Mutating a helical minibinder against a Nocardia STAS domain-containing protein

The starting design is a minibinder of 75 residues that lays its first and fourth helices against a STAS domain-containing protein from Nocardia. All structures and outcomes here come from computational prediction, and none has been measured at the bench.

Target: MANQVSPRRPRMSRRLLSHNHPPSNTGVFAHGQLRIRGETPRPGLRLLTVLGELDLATSPLLDRVVRDSERIPAMVVDMSEVAFLGFAGVDVLVRAAERADDGRRRFAVVVSTRPTQRAFELTGAYAWIGCYPRLDMALRAVAE

Starting design: SKRKRRRRLVDMILFYIERQYGGDPSPYFNALANAESPEEIERALREIGEEFGIPPAVLEDAIEYMKEVLEEEQQ

Structure prediction before any mutation:
Amino acid sequence: MANQVSPRRPRMSRRLLSHNHPPSNTGVFAHGQLRIRGETPRPGLRLLTVLGELDLATSPLLDRVVRDSERIPAMVVDMSEVAFLGFAGVDVLVRAAERADDGRRRFAVVVSTRPTQRAFELTGAYAWIGCYPRLDMALRAVAE
Amino acid sequence: SKRKRRRRLVDMILFYIERQYGGDPSPYFNALANAESPEEIERALREIGEEFGIPPAVLEDAIEYMKEVLEEEQQ
């Protein structure tokens, strides 16, 4: 676990779920200036909502949360609230997209802000990642 | 593989530098892709920074992450 949070992690995702509706595995993961909200809006789809900064110190958290969710066949990473995206964050996402392609999983990223669009343009990351300007478009893309 | 990861990262960094700051940093590809020590990575990226006028924050981001990737490869 990253050392910039308290020794105890928030237990947001440990609630017991009712068996009378689709499971929801909602949790919040945090390290430094990065927050990730994980949800399972429906069976077979993982939504990760990312807030804050993705740099050398914080990007390992995103990598871990993504990898822990890769048993689920579809994933959307929503970057709409990301304020900074460095090379480490781009690399995590490109590698996640590559693993998804190799494993025949569906993977999309919401890229809706200028800083994240610019980072993807300048690194050429769009060549490796299915990116969409809105969440509803990304969700539709991975539903198929 | 770890070698494909590093080569792709080097491509992304050099592409970023070319598009954002101009010039042709491609001659540095092999020095970065084949570096075996953190010192080799830092030397190559600092030469790029001097030649192409890269802002310190961008340069340090690239240096720190490439050192991390090298360290992971050697574990």

Along binder helix 1, R5 and R8 form salt bridges with the target's D91 and E98, M12 lies against its V90, D91 and T123, and F15, Y16, R19 and Q20 gather around its L122. From helix 4, Y65 hydrogen-bonds to target D91 and joins I13, Y16, D61 and A62 around target F87. Each mutant is made from the best design so far, the template, and compared with it.

1. R8->V/Q20->A is predicted to bind far worse, and no reliable complex emerges. In the template, R8 lies along the target's V94 and W128 and pairs with E98, while Q20 hydrogen-bonds to target R118. Valine lacks arginine's reach and charge, and alanine cannot make that hydrogen bond, but their effects cannot be separated here.

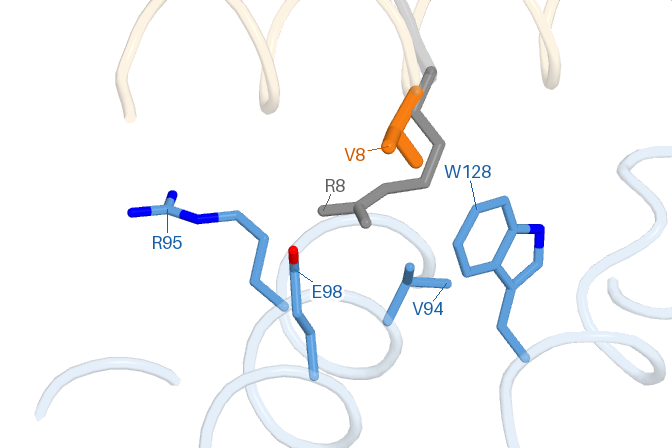
R8->V beside target V94, R95, E98 and W128, with the old side chain gray, the new one orange and target residues blue. Dashes in these pictures mark polar contacts in a single prediction; the text counts only contacts that most of the models share.

2. Q20->F/G49->A ranks far lower, with no dependable placement on the target. Phenylalanine puts a bulky ring where glutamine met the target's R118 and L122. G49, in helix 3, has no consistent contact with the target, so any effect there would probably act through the binder's fold.

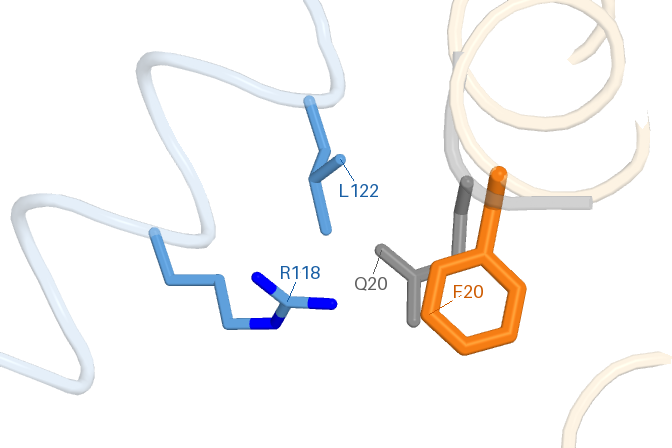
Q20->F with target R118 and L122.

3. E68->Q is predicted to bind better and becomes the template. Both side chains rest against the target's loop residue L56, so the contacts alone do not explain the gain. A neutral amide may be easier than a carboxylate to hold beside a leucine.

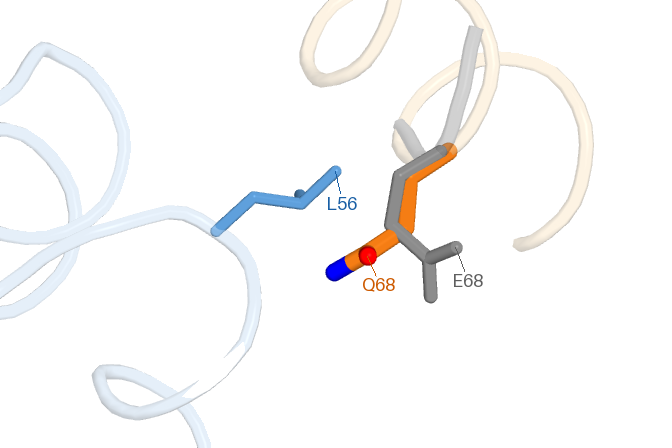
E68->Q next to target L56.

4. With R5->I/Y65->N, the design ranks far lower and its position becomes uncertain. Both original residues engage target D91, R5 by a salt bridge and Y65 by a hydrogen bond, and the tyrosine also covers target L56, F87 and A88. Isoleucine removes a like charge near target R95, but neither replacement seems able to do the original's job.

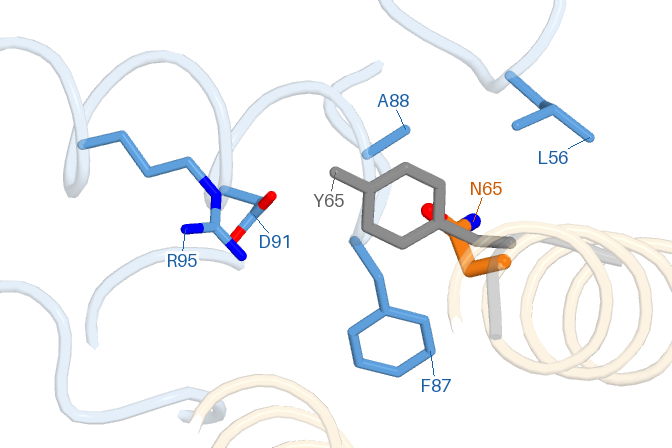
Y65->N among target L56, F87, A88, D91 and R95.

5. L9->M, on its own, is predicted to bind far worse. L9 has no persistent target contact, whereas methionine reaches the target's F87 and D91. Binder M12 trades target D91 and W128 for V94 and A125, and Y65 leaves target L56, suggesting that the new contacts disturb how both helices sit.

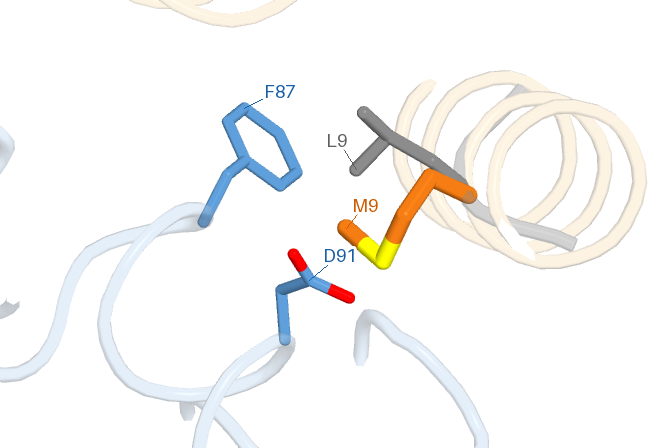
L9->M facing target F87 and D91.

6. M12->L/F15->N ranks higher, and both mutations are carried forward. Leucine keeps the target's V90 and T123 but gives up D91 and W128, while binder L9 now touches D91. F15 lay across the target's L122, T123 and G124; asparagine instead hydrogen-bonds to the T123 backbone. An exposed backbone may suit an amide better than a ring, though either mutation could account for the gain.

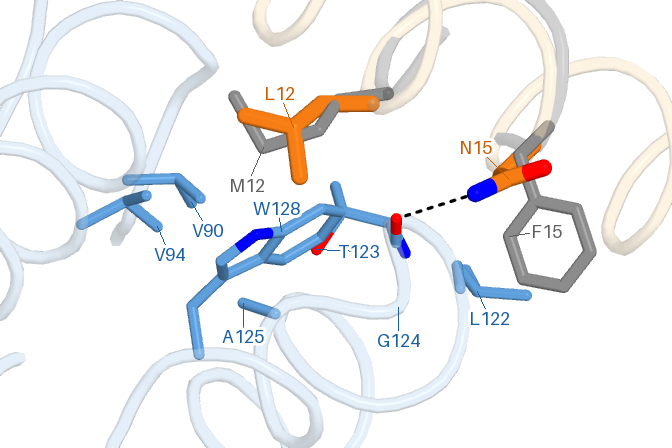
M12->L/F15->N with target V90, V94, L122, T123, G124, A125 and W128.

7. L12->F/Y65->T drops far lower in the ranking and yields no convincing complex. Phenylalanine may crowd the spot that leucine occupies against target V90 and T123. Threonine is probably too short to replace the tyrosine across target L56, F87, A88 and D91.

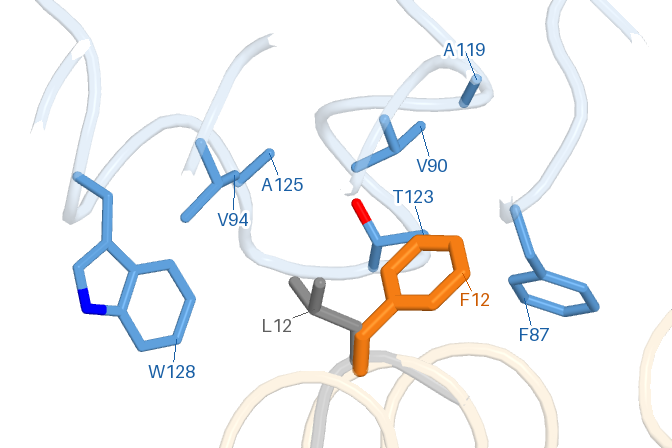
L12->F overlaid on the template's pose, with target F87, V90, V94, A119, T123, A125 and W128.

8. Predicted binding is far worse for I13->F/Q20->E. Glutamate gains a salt bridge with target R118, which Q20 no longer engages in this template, and phenylalanine still meets target F87. However, binder A62 loses F87 and L12 loses target V90. The larger ring may push the helices out of place, though the glutamate could also contribute.

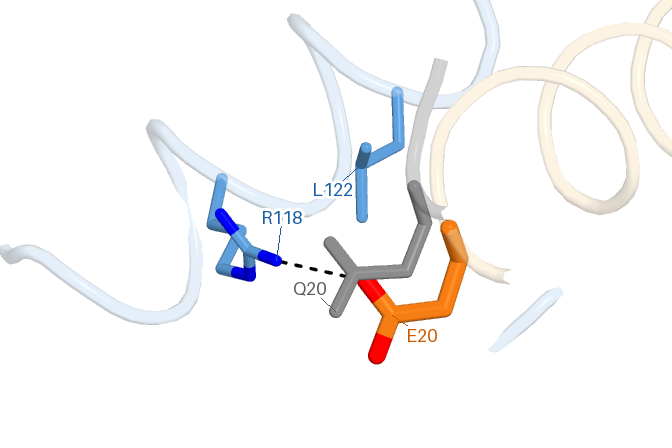
Q20->E alongside target R118 and L122.

9. R8->K/L12->S ranks far lower, with no well-defined binding mode. Lysine keeps the charge that pairs with target E98 but lacks arginine's flat guanidinium group, which may suit the neighboring V94 and W128. Serine removes most of the nonpolar surface offered to target V90 and T123.

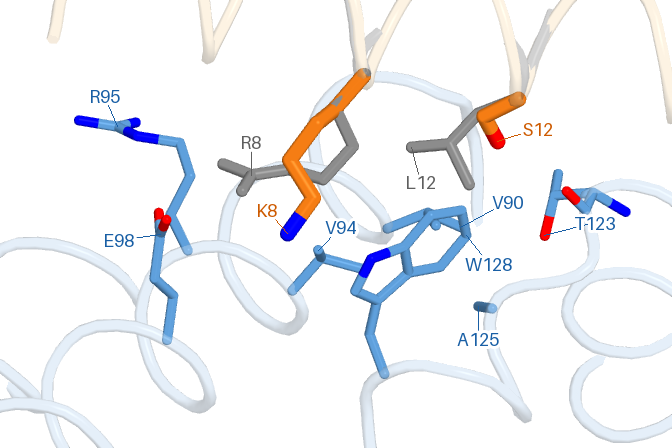
R8->K/L12->S superposed on the template's pose, with target V90, V94, R95, E98, T123, A125 and W128.

10. R8->W/Y16->I is predicted to bind far worse and cannot be placed with confidence. Tryptophan offers surface to the target's V94 and W128 but no charge for E98. Y16 spans target F87, L122 and T123, with a backbone hydrogen bond to L122; isoleucine could in principle keep that bond but has much less reach.

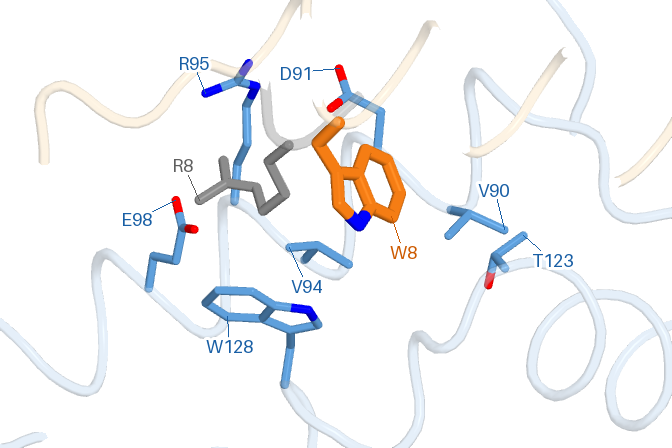
R8->W amid target V90, D91, V94, R95, E98, T123 and W128.

11. The single mutation L9->F ranks far lower. Leucine touches target D91, and phenylalanine extends to F87 as well, while binder Y65 loses F87 and L12 loses target V90. As with methionine, reaching F87 from here seems to come at the expense of better-placed neighbors.

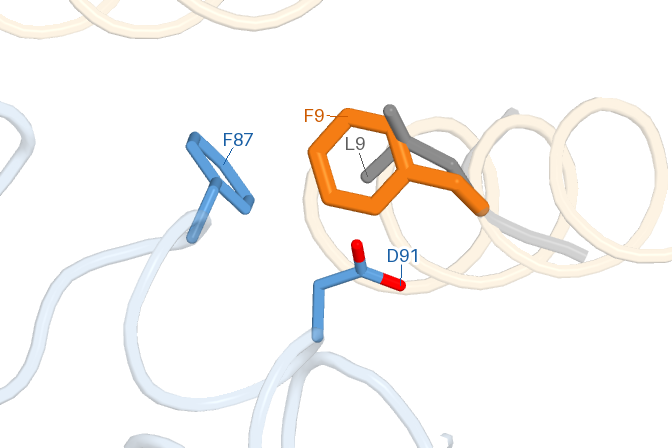
L9->F with target F87 and D91.

12. For L12->H/D61->H, predicted binding is far worse and the arrangement is unresolved. Histidine puts a polar ring where leucine meets target V90 and T123. D61 only grazes target G86 and F87 in this template, and a larger residue may not fit there. Either change could be responsible.

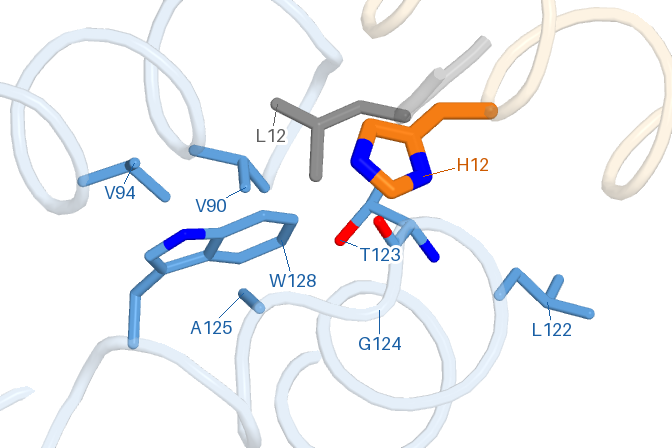
L12->H near target V90, V94, L122, T123, G124, A125 and W128.

13. K4->Y/Y65->G ranks lower. K4's salt bridge with target E98 gives way to a tyrosine that merely brushes E98 and W128, and glycine surrenders Y65's hold on target L56, F87, A88 and D91. Binder L9 and L12 lose target D91 and V90, respectively. New contacts, from binder R19 to the target's L122 backbone and from D61 to its G86, apparently do not compensate.

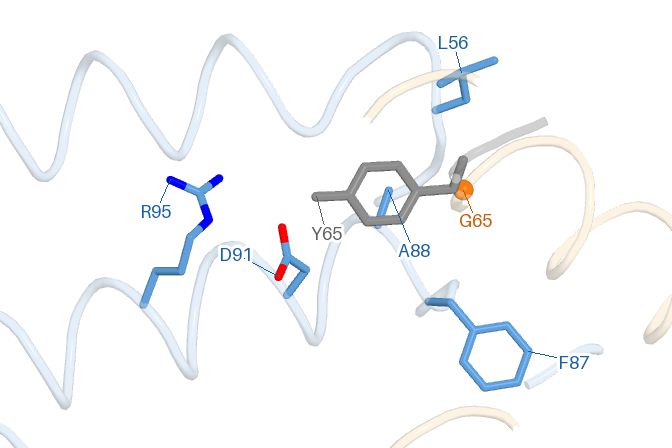
Y65->G with target L56, F87, A88, D91 and R95.

14. R8->Q/V58->K is predicted to bind far worse. Glutamine only skims target V94, E98 and W128, and the salt bridge is gone. Lysine at 58 loses valine's faint contact with target F87. Position 8 gives up more and is the likelier cause, although no mutant changes it alone.

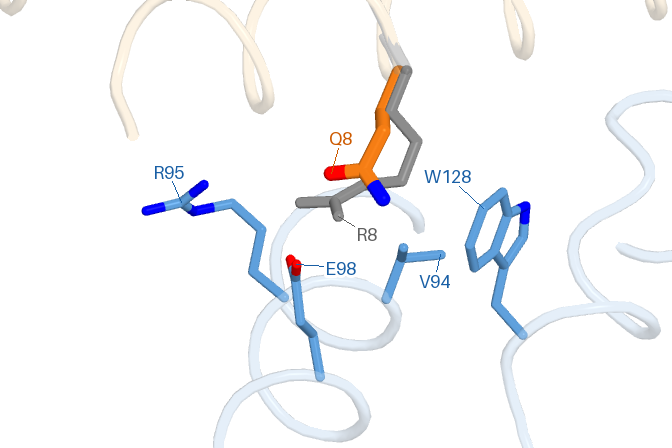
R8->Q beside target V94, R95, E98 and W128.

15. I13->V/D61->F falls far lower in rank, leaving no trustworthy complex. Valine trims a side chain that rests against target F87, and phenylalanine adds bulk where aspartate lightly meets target G86 and F87. Together they may spoil the fit around the F87 ring.

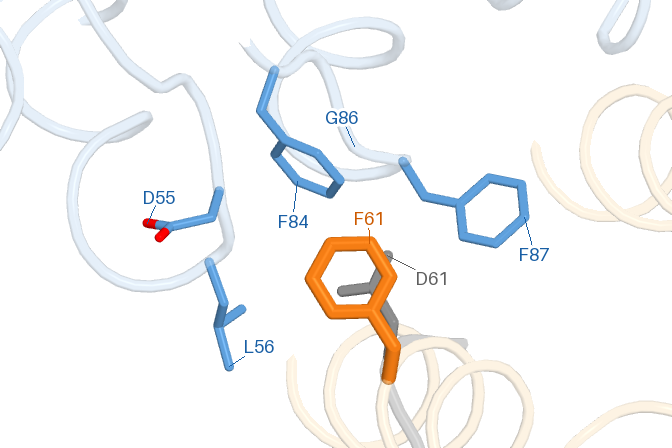
D61->F laid over the template's pose, with target D55, L56, F84, G86 and F87.

16. Q20->A/E64->Q is predicted to bind better and takes over as the template. Alanine preserves the contact with target L122, and position 64 stays at the fringe of target L56. Binder V58 settles against target F87, while L12 loses target V90. These small shifts do not clearly explain the gain, but alanine favors helices, and another acid near L56 is neutralized. Since Q20->A also appears in mutant 1, R8->V now looks the likelier problem there.

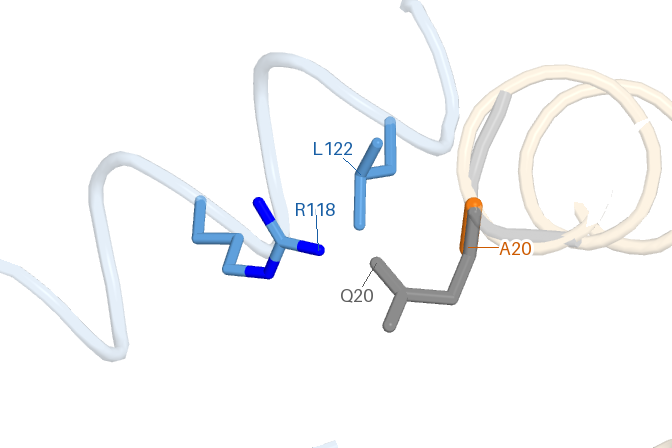
Q20->A with target R118 and L122.

17. L9->N/R19->F ranks far lower. Asparagine adds a hydrogen bond to target D91, while phenylalanine keeps target L122 but loses arginine's hydrogen bond to the E121 backbone. Binder V58 and Y65 lose target F87 and L56, respectively, and R8 moves near the like-charged target R95. The new bond apparently cannot offset these changes.

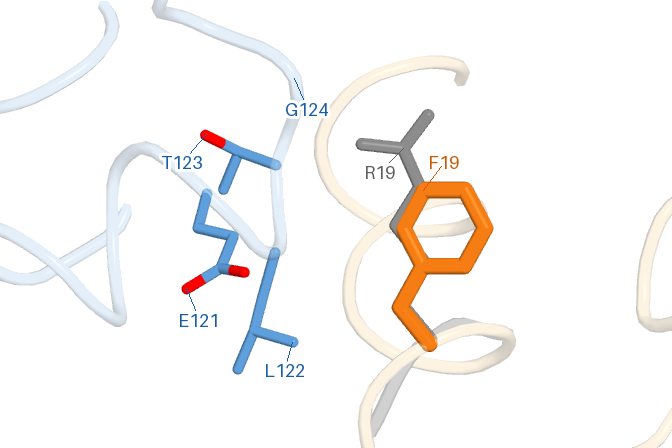
R19->F beside target E121, L122, T123 and G124.

The best design is mutant 16, which carries M12->L/F15->N/Q20->A/E64->Q/E68->Q. It is predicted to bind far better than the starting design, with a confidently modelled interface.

Final design: SKRKRRRRLVDLILNYIERAYGGDPSPYFNALANAESPEEIERALREIGEEFGIPPAVLEDAIQYMKQVLEEEQQ

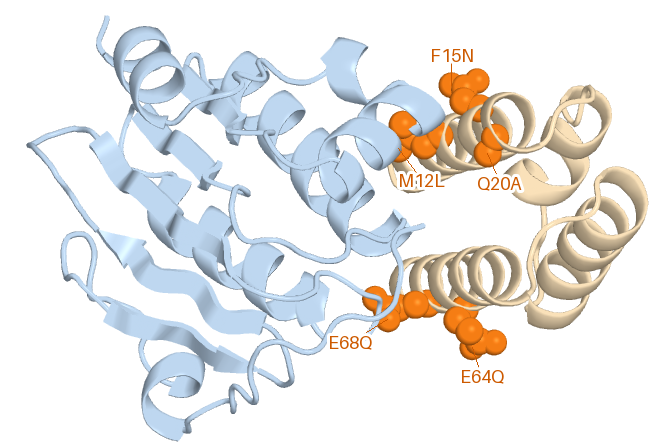
The final complex, with the target pale blue, the binder pale orange and side chains that differ from the start as orange spheres.

The predictions favor a binder that surrounds the target's F87 with I13, Y16, V58, D61, A62 and Y65, with the tyrosine at 65 also reaching target L56 and D91. The target's acids call for basic partners: R5 for D91, and K4 and R8 for E98, with R8 also covering target V94 and W128. Along the target's E121 to T123, the preferred arrangement combines leucine at binder position 12, backbone hydrogen bonds from N15, Y16 and R19, and a small alanine at 20. Near target L56, neutral glutamine is favored over glutamate at 68, and possibly at 64.

The clearest thing to avoid is replacing L9 with a residue that reaches into the space around target F87. Replacing R8 or Y65, putting a ring or serine at 12, and enlarging 13 or 61 also accompany worse predicted binding, though always alongside a second mutation. An added contact or salt bridge is no guarantee of a higher rank, particularly when its neighbors lose their own contacts.